# Editing a nanobody against a Centruroides ribonuclease P subunit

The target was ribonuclease P protein subunit p14-like from Centruroides, possibly a single domain of it: MEFLEEASPYKDKEFCYLDVFLEFDRNYENEIDENHFKCIVVQALQQMFGIVGSAIDIDVLKYREEDRRAFLRCPGKKVEKVRIALTIFSSYENVNCCFRINKVTPDLTSLSKNT

The starting nanobody, numbered sequentially like the target, was: QVQLVESGGGLVQAGGSLRLSCAASGRTFSIVIMGWFRQAPGKEREIVGAINSQNGRTYYADSVRGRVTISRDYAQNTVYLQMNSLKPEDTAVYYCAATVRVRPGGSSGLTYNFYWGQGTQVTVSS

Computed backbone of the complex, before any changes:
Amino acid sequence: MEFLEEASPYKDKEFCYLDVFLEFDRNYENEIDENHFKCIVVQALQQMFGIVGSAIDIDVLKYREEDRRAFLRCPGKKVEKVRIALTIFSSYENVNCCFRINKVTPDLTSLSKNT
Amino acid sequence: QVQLVESGGGLVQAGGSLRLSCAASGRTFSIVIMGWFRQAPGKEREIVGAINSQNGRTYYADSVRGRVTISRDYAQNTVYLQMNSLKPEDTAVYYCAATVRVRPGGSSGLTYNFYWGQGTQVTVSS
């Protein structure tokens, strides 16, 4: 996935947006609703950065439960920490998983153009 | 419950290599992620890289990608940061860090404790 702008330079923007999927190596049998998805994102931040990571403001702007796809908003100053935490996260409830980050952008309208 | 001790820092010439070590002791079986961070004078602490203890997946910051490698010796509970092609900009205090699961055994209500080493100085001269 090609980004329209360099992800690291987004530090000067108030918000940054991420289009992400949560994927499992095999069928994960439990439903993951929007609140549960946010909890998993917070666990990834906490796992990587501890209590400081869990204090990063994450909003789920849109969530599609069918394929566990979310549009996330975070402070622009924190987007690198969010990317790192999601990238290294690899297991949930003893099932191997990963986040796939399709796009990172400071522009919300740009997020919808590459569904 | 987890103690981390870094070693291997020192003075090295630009273009040189250095291997940092982080020995973990205590409840090491509960460690989920080990990572390396650095802090240069007047700057915020930044991640250098991390390794997931379960599957060996690694992450490296863009500023060091291609020049560093993180590896783990499970028998010695030690994580290494191999740094090559060092630049003066790599001068910093390097910290080892570990994320430890509070309730081992796969509970979905997990919380994590985060532990830091005391840091080791790396100085890269021109």
């Amino acid at each position: 996935m090609e980004f329209l702008e360099e992800a690291s330079p987004y530090k000067d923007k108030e918000f940054c947006y991420l289009d992400v999927f949560l994927e499992f190596d095999r069928n994960y049998e439990n439903e993951i609703d929007e609140n549960h998805f946010k909890c998993i994102v917070v666990q990834a931040l906490q796992q990587m950065f501890g209590i400081v990571g869990s204090a990063i403001d994450i909003d789920v702007l849109k969530y599609r439960e069918e394929d566990r796809r979310a549009f996330l908003r975070c402070p622009g100053k924190k987007v690198e920490k969010v990317r790192i935490a999601l990238t290294i996260f690899s297991s949930y409830e003893n099932v191997n998983c990963c986040f796939r980050i399709n796009k990172v952008t400071p522009d919300l309208t740009s997020l919808s153009k590459n569904t | 419950q987890v103690q981390l001790v870094e070693s291997g820092g020192g003075l090295v010439q630009a273009g040189g290599s250095l291997r940092l070590s982080c020995a973990a002791s205590g409840r090491t079986f509960s460690i989920v992620i080990m990572g390396w961070f650095r802090q240069a004078p007047g700057k915020e602490r930044e991640i250098v890289g991390a390794i997931n203890s379960q599957n060996g997946r690694t992450y490296y910051a863009d500023s060091v990608r291609g020049r560093v490698t993180i590896s783990r010796d499970y028998a010695q509970n030690t994580v290494y940061l191999q740094m090559n092609s060092l630049k003066p900009e790599d001068t910093a205090v390097y910290y080892c860090a570990a994320t430890v699961r509070v309730r081992p055994g796969g509970s979905s209500g997990l919380t994590y404790n985060f532990y830091w080493g005391q840091g080791t100085q790396v100085t890269v001269s021109s």

Nothing was measured at the bench, and all structures and outcomes here are computed predictions.

## Design 1: Y59R

The binder's Y59, in CDR2, lay against I84 and T87 on a target helix. With arginine there, the nanobody was less likely to bind, by the model, and the edit was dropped. No reliable complex emerged, but a positive charge may be unwelcome so near the target's R83.

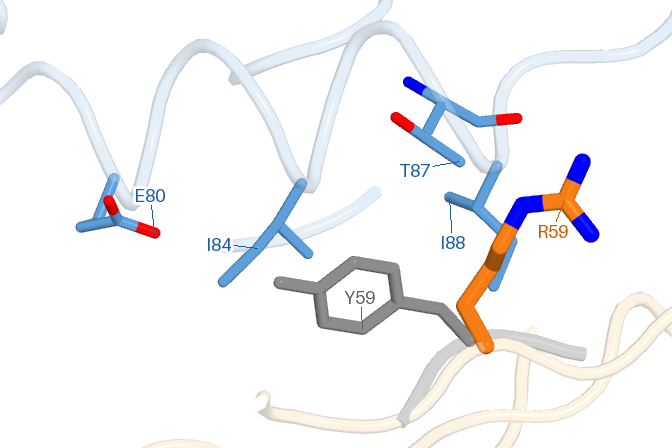
Y59R overlaid on the parent's pose near target E80, I84, T87 and I88, with the old side chain gray, the new one orange and target residues blue. In every panel, a dashed line is a polar contact in that particular model; a bond that most other predictions lack is treated as absent in the text.

## Design 2: N52D

N52, also in CDR2, hydrogen-bonded to the target's loop residue S90. Aspartate was expected to hurt and was not kept. The model could not place this variant with confidence. Aspartate preserves the shape but adds charge and cannot donate a hydrogen bond, either of which might have mattered in this setting.

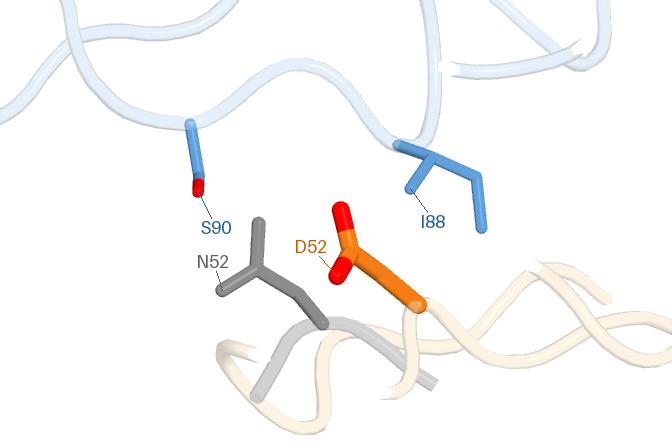
N52D beside target I88 and S90.

## Design 3: T99L

In CDR3, T99 rested on the target's Q47 and hydrogen-bonded to its backbone. The change to leucine was computed to be unfavorable, so the parent sequence stood. The binding mode became uncertain, plausibly because leucine is larger and has no hydroxyl to offer the backbone.

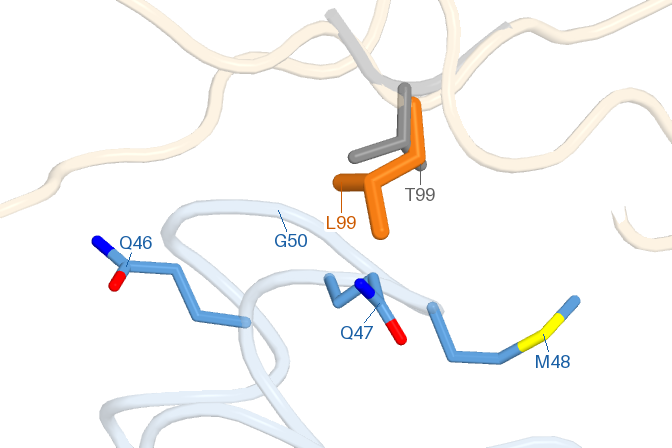
T99L overlaid on the parent's pose near target Q46, Q47, M48 and G50.

## Design 4: R57Y

R57 reached from CDR2 to hydrogen-bond with the backbone of the target's F89. The model made the tyrosine variant less likely to bind, and it was set aside. It had no dependable pose, though a rigid ring would probably struggle to replace a flexible donor reaching for backbone carbonyls.

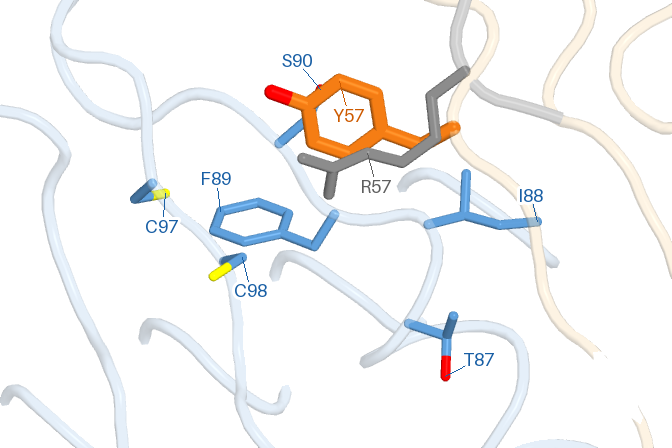
R57Y among target T87, I88, F89, S90, C97 and C98.

## Design 5: I33A and Y59D

I33, in CDR1, contacted the target's Q47, M48 and I88, while the binder's Y59 lay on target I84 and T87. Together the edits were expected to help greatly, and this design became the parent sequence.

A33 only grazed Q47 and I88. D59 kept the old packing, hydrogen-bonded to T87 and formed a salt bridge with the target's R83. The binder's D62 and the backbone of its Y60 also engaged R83, and its R57 reached the backbone of target F99. Charge complementarity is an attractive explanation, consistent with Y59R, but the smaller residue at 33 may also have let the surfaces settle together. Neither edit was tested alone.

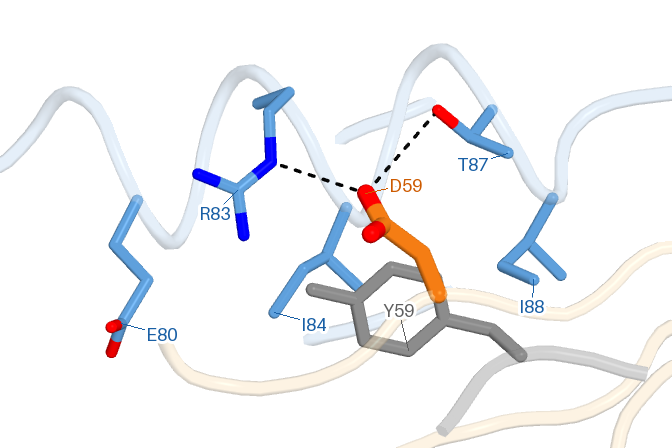
Y59D with target E80, R83, I84, T87 and I88.

## Design 6: Q54R

Q54 sat in CDR2, just brushing the target's S90 and N96. Arginine was computed to be roughly neutral, and glutamine stayed. R54 leaned against N96 but made no salt bridge, suggesting that a little extra contact at this edge was worth little.

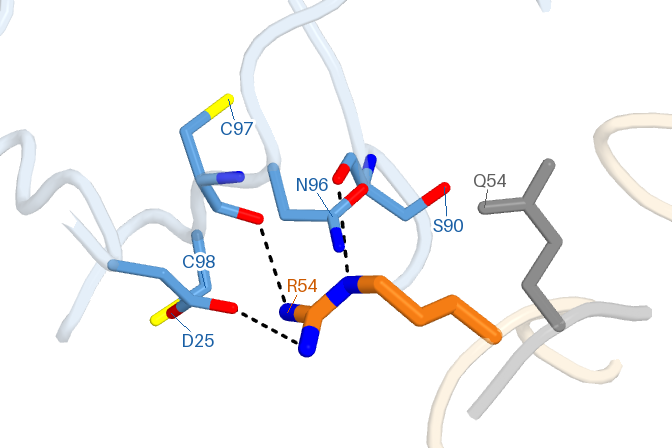
Q54R near target D25, S90, N96, C97 and C98.

## Design 7: D59L and Y112H

The binder's D59 paired with target R83, bonded to T87 and touched I84. Y112, in CDR3, lay along the target's Q43, Q46 and Q47, hydrogen-bonding to Q43 and Q47. This variant was far less likely to bind, by the model, and was discarded. Its placement was unresolved. Leucine cannot make a salt bridge and histidine has less reach than tyrosine, so either edit could have been responsible.

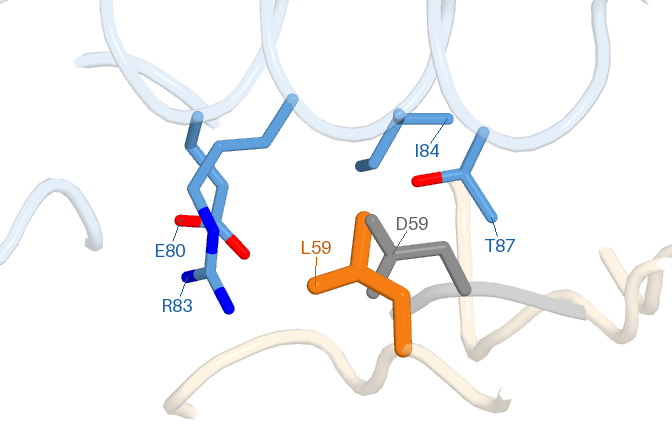
D59L facing target E80, R83, I84 and T87.

## Design 8: R57Y

In the current parent sequence, R57 touched the target's T87 and hydrogen-bonded to the backbones of target T87 and F99. Tyrosine was expected to hurt badly, and arginine was retained. Again no trustworthy complex formed. Arginine's partners had changed since design 4, but in both settings its ability to donate to backbone seemed to matter.

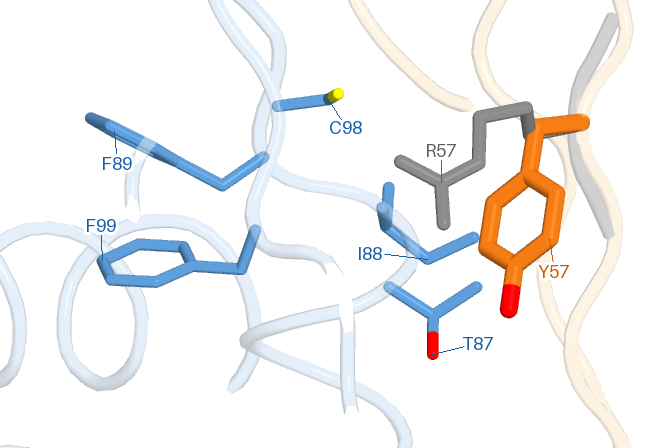
R57Y overlaid on the parent's pose near target T87, I88, F89, C98 and F99.

## Design 9: F114M

F114, in CDR3, covered the target's M48, F49 and G50 at the end of a helix. Methionine was computed to be favorable and entered the parent sequence. M114 touched only F49. Meanwhile the binder's T99 gained a hydrogen bond to the M48 backbone, and its R57 lost the one to target F99. A flexible hydrophobic chain may have let CDR3 sit more comfortably, despite covering less surface.

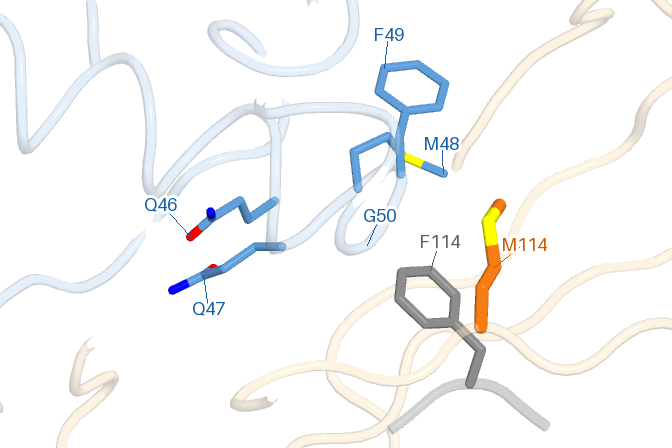
F114M against target Q46, Q47, M48, F49 and G50.

## Design 10: M34G

M34, in CDR1, made only marginal contact with the target's M48. By the model, glycine left the nanobody less likely to bind, so it was not adopted. The marginal contact persisted, but the binder's Y112 lost its hydrogen bond to target Q47. This methionine usually points into the nanobody core, and removing it probably weakened support for the loops.

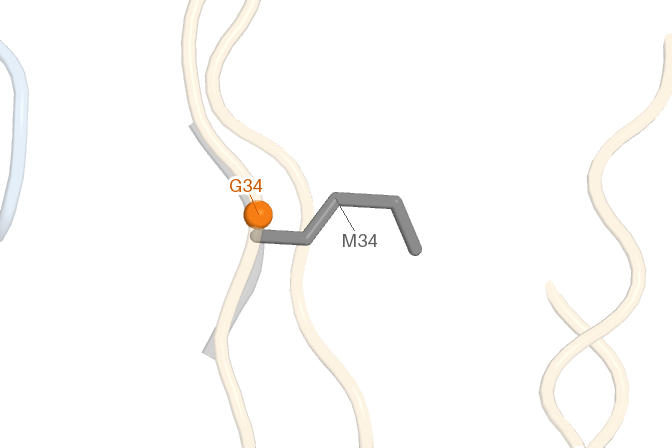
M34G, with no target residue close enough to be drawn.

## Design 11: N55S

N55, in CDR2, skimmed the target's S90. Serine was expected to help and was carried into the parent sequence. S55 hydrogen-bonded to S90, the binder's A33 and F37 met target M48, and its R57 settled against I88. Bonds from R57 to the target's T87 backbone and from binder T99 to the Q47 backbone were lost. The shorter side chain may have allowed a snugger overall fit.

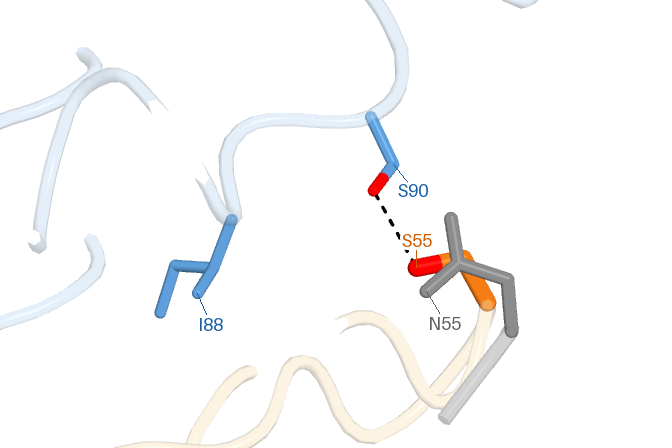
N55S next to target I88 and S90.

## Design 12: A50I

The methyl group of A50, in CDR2, sat against the target's M48. Isoleucine was computed to be strongly unfavorable and went no further. The model found no convincing arrangement for the pair. Although this patch of the target is hydrophobic, there was probably no room for a larger, branched side chain.

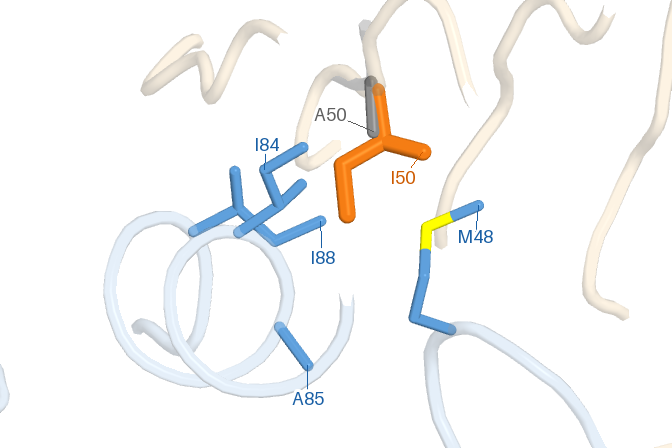
A50I overlaid on the parent's pose near target M48, I84, A85 and I88.

## Design 13: N52T

By now the binder's N52 lay against target I88 and hydrogen-bonded to both its backbone and S90. The threonine variant was less likely to bind, by the model, leaving the parent sequence unchanged. T52 still touched I88 but made neither bond, presumably because its hydroxyl could not reach as far as the amide had.

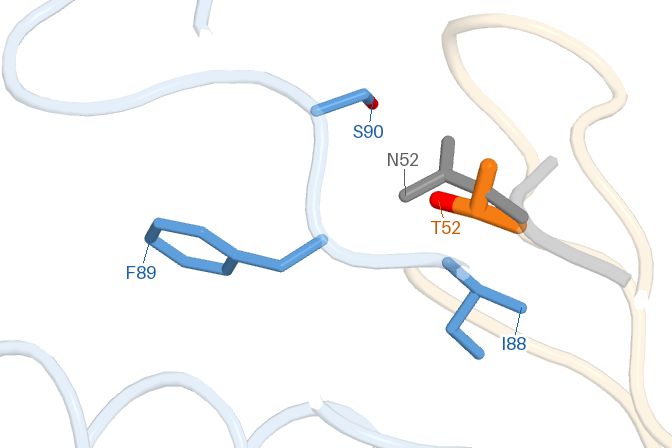
N52T beside target I88, F89 and S90.

## Design 14: T99L and Y112S

The binder's T99 touched target Q47 and bonded to the M48 backbone, while its Y112 lay over Q46 and Q47, bonding to the latter. The pair was expected to hurt and was not taken forward.

L99 still met Q47 and S112 scarcely did, with both hydrogen bonds gone. The nanobody shifted, gaining contacts with target R83, T87 and I88, while its V32 left Q47 and its A33 and A50 left M48. The grip on that helix apparently loosened. T99L had been unfavorable alone, so the serine's share was unclear.

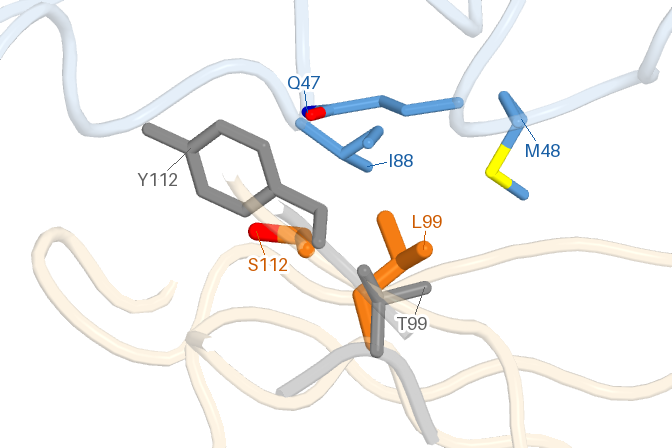
Y112S and T99L near target Q47, M48 and I88, with the parent binder overlaid on the variant's pose.

## Design 15: R57H and Y112F

The binder's R57 ran along target I88 and S90, hydrogen-bonding to S90 and the F89 backbone. Its Y112 covered Q46 and Q47 and bonded to Q47. The computed effect was highly unfavorable, and both edits were abandoned.

H57 hardly reached the target, while F112 kept the ring contacts without the hydrogen bond. The pose moved, separating binder F37 from target M48. Losing these polar anchors was the likely cause, though their contributions could not be separated.

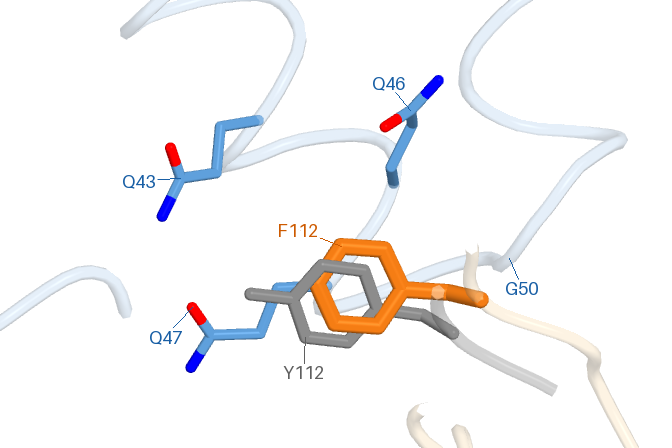
Y112F alongside target Q43, Q46, Q47 and G50.

## Design 16: N52Y and D59Q

Within CDR2, N52 bonded to the target's I88 backbone and S90, and D59 engaged target R83, I84 and T87. The model judged this design much less likely to bind, and the parent sequence remained. No pose could be trusted. Tyrosine may have crowded the site, and glutamine lacked the charge to pair with R83, but neither was tested separately.

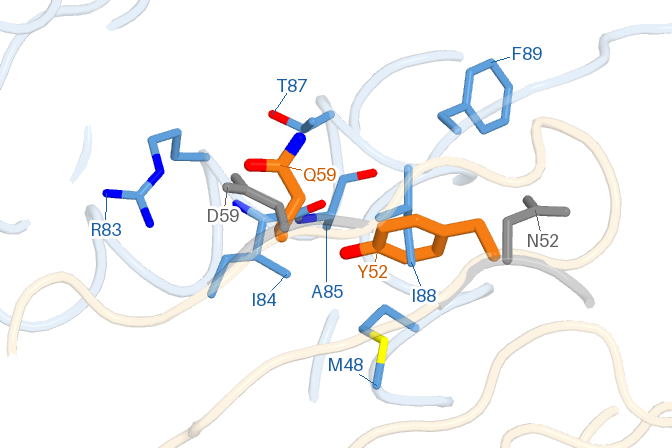
N52Y and D59Q overlaid on the parent's pose near target M48, R83, I84, A85, T87, I88 and F89.

## Design 17: N52D

The binder's N52 still touched target I88 and bonded to its backbone and to S90. Aspartate was expected to make little difference and was not kept. D52 preserved the I88 contact and the S90 bond, but not the backbone bond. Binder S55 let go of S90, while binder T99 regained the Q47 backbone. These changes may have offset each other, and the contrast with design 2 suggests that tolerance depended on the surrounding interface.

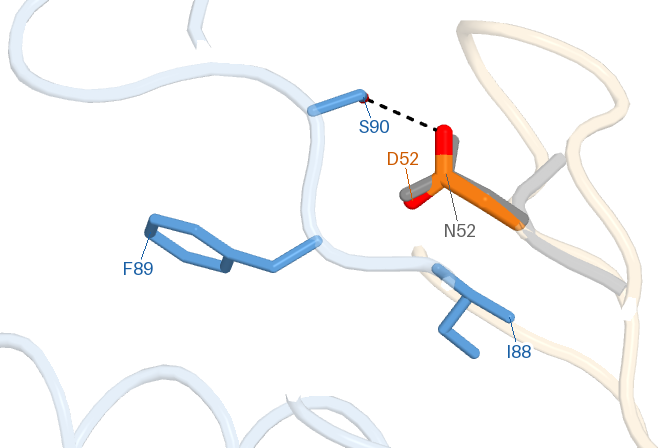
N52D with target I88, F89 and S90.

## The final sequence

Design 11 was the best overall, carrying I33A, N55S, Y59D and F114M. It had a confidently modelled interface and was far more likely to bind than the start, by the model.

Its sequence was: QVQLVESGGGLVQAGGSLRLSCAASGRTFSIVAMGWFRQAPGKEREIVGAINSQSGRTDYADSVRGRVTISRDYAQNTVYLQMNSLKPEDTAVYYCAATVRVRPGGSSGLTYNMYWGQGTQVTVSS

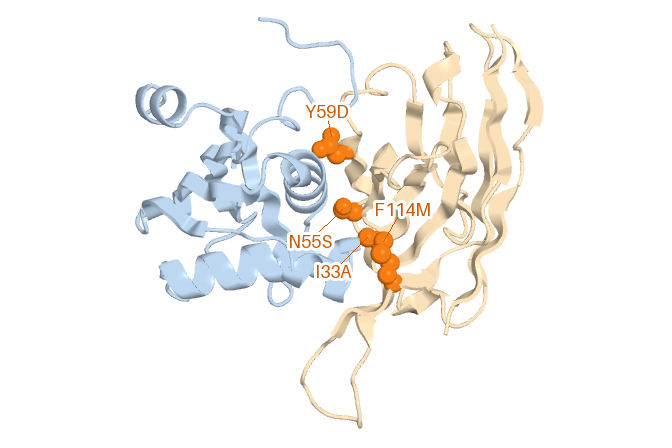
The final complex, with the target pale blue, the binder pale orange and side chains that differ from the start as orange spheres.

## What this target wants from a binder

The predictions favored a compact hydrophobic center with polar anchors around it. The target's M48 and F49 were met by binder A33, F37, I47, A50 and M114. Position 50 needed to stay small, methionine outdid phenylalanine at 114, and M34 appeared to provide support from within.

At the target's R83, the model favored acidic partners, D59 and D62, although D59 arrived together with A33 and shared the credit. Along target I88 to S90, it preferred a long donor, R57, and the small polar N52 and S55, with aspartate tolerated at 52 only in the later setting. Around target Q47, it favored T99 and Y112, both combining packing with hydrogen bonding.

The predictions argued against arginine at binder position 59, rings at 57, bulk at 50, glycine at 34, threonine at 52 and leucine at 99. Extra contact alone was a poor guide: R54 added some to no computed benefit, whereas M114 touched less and was favored.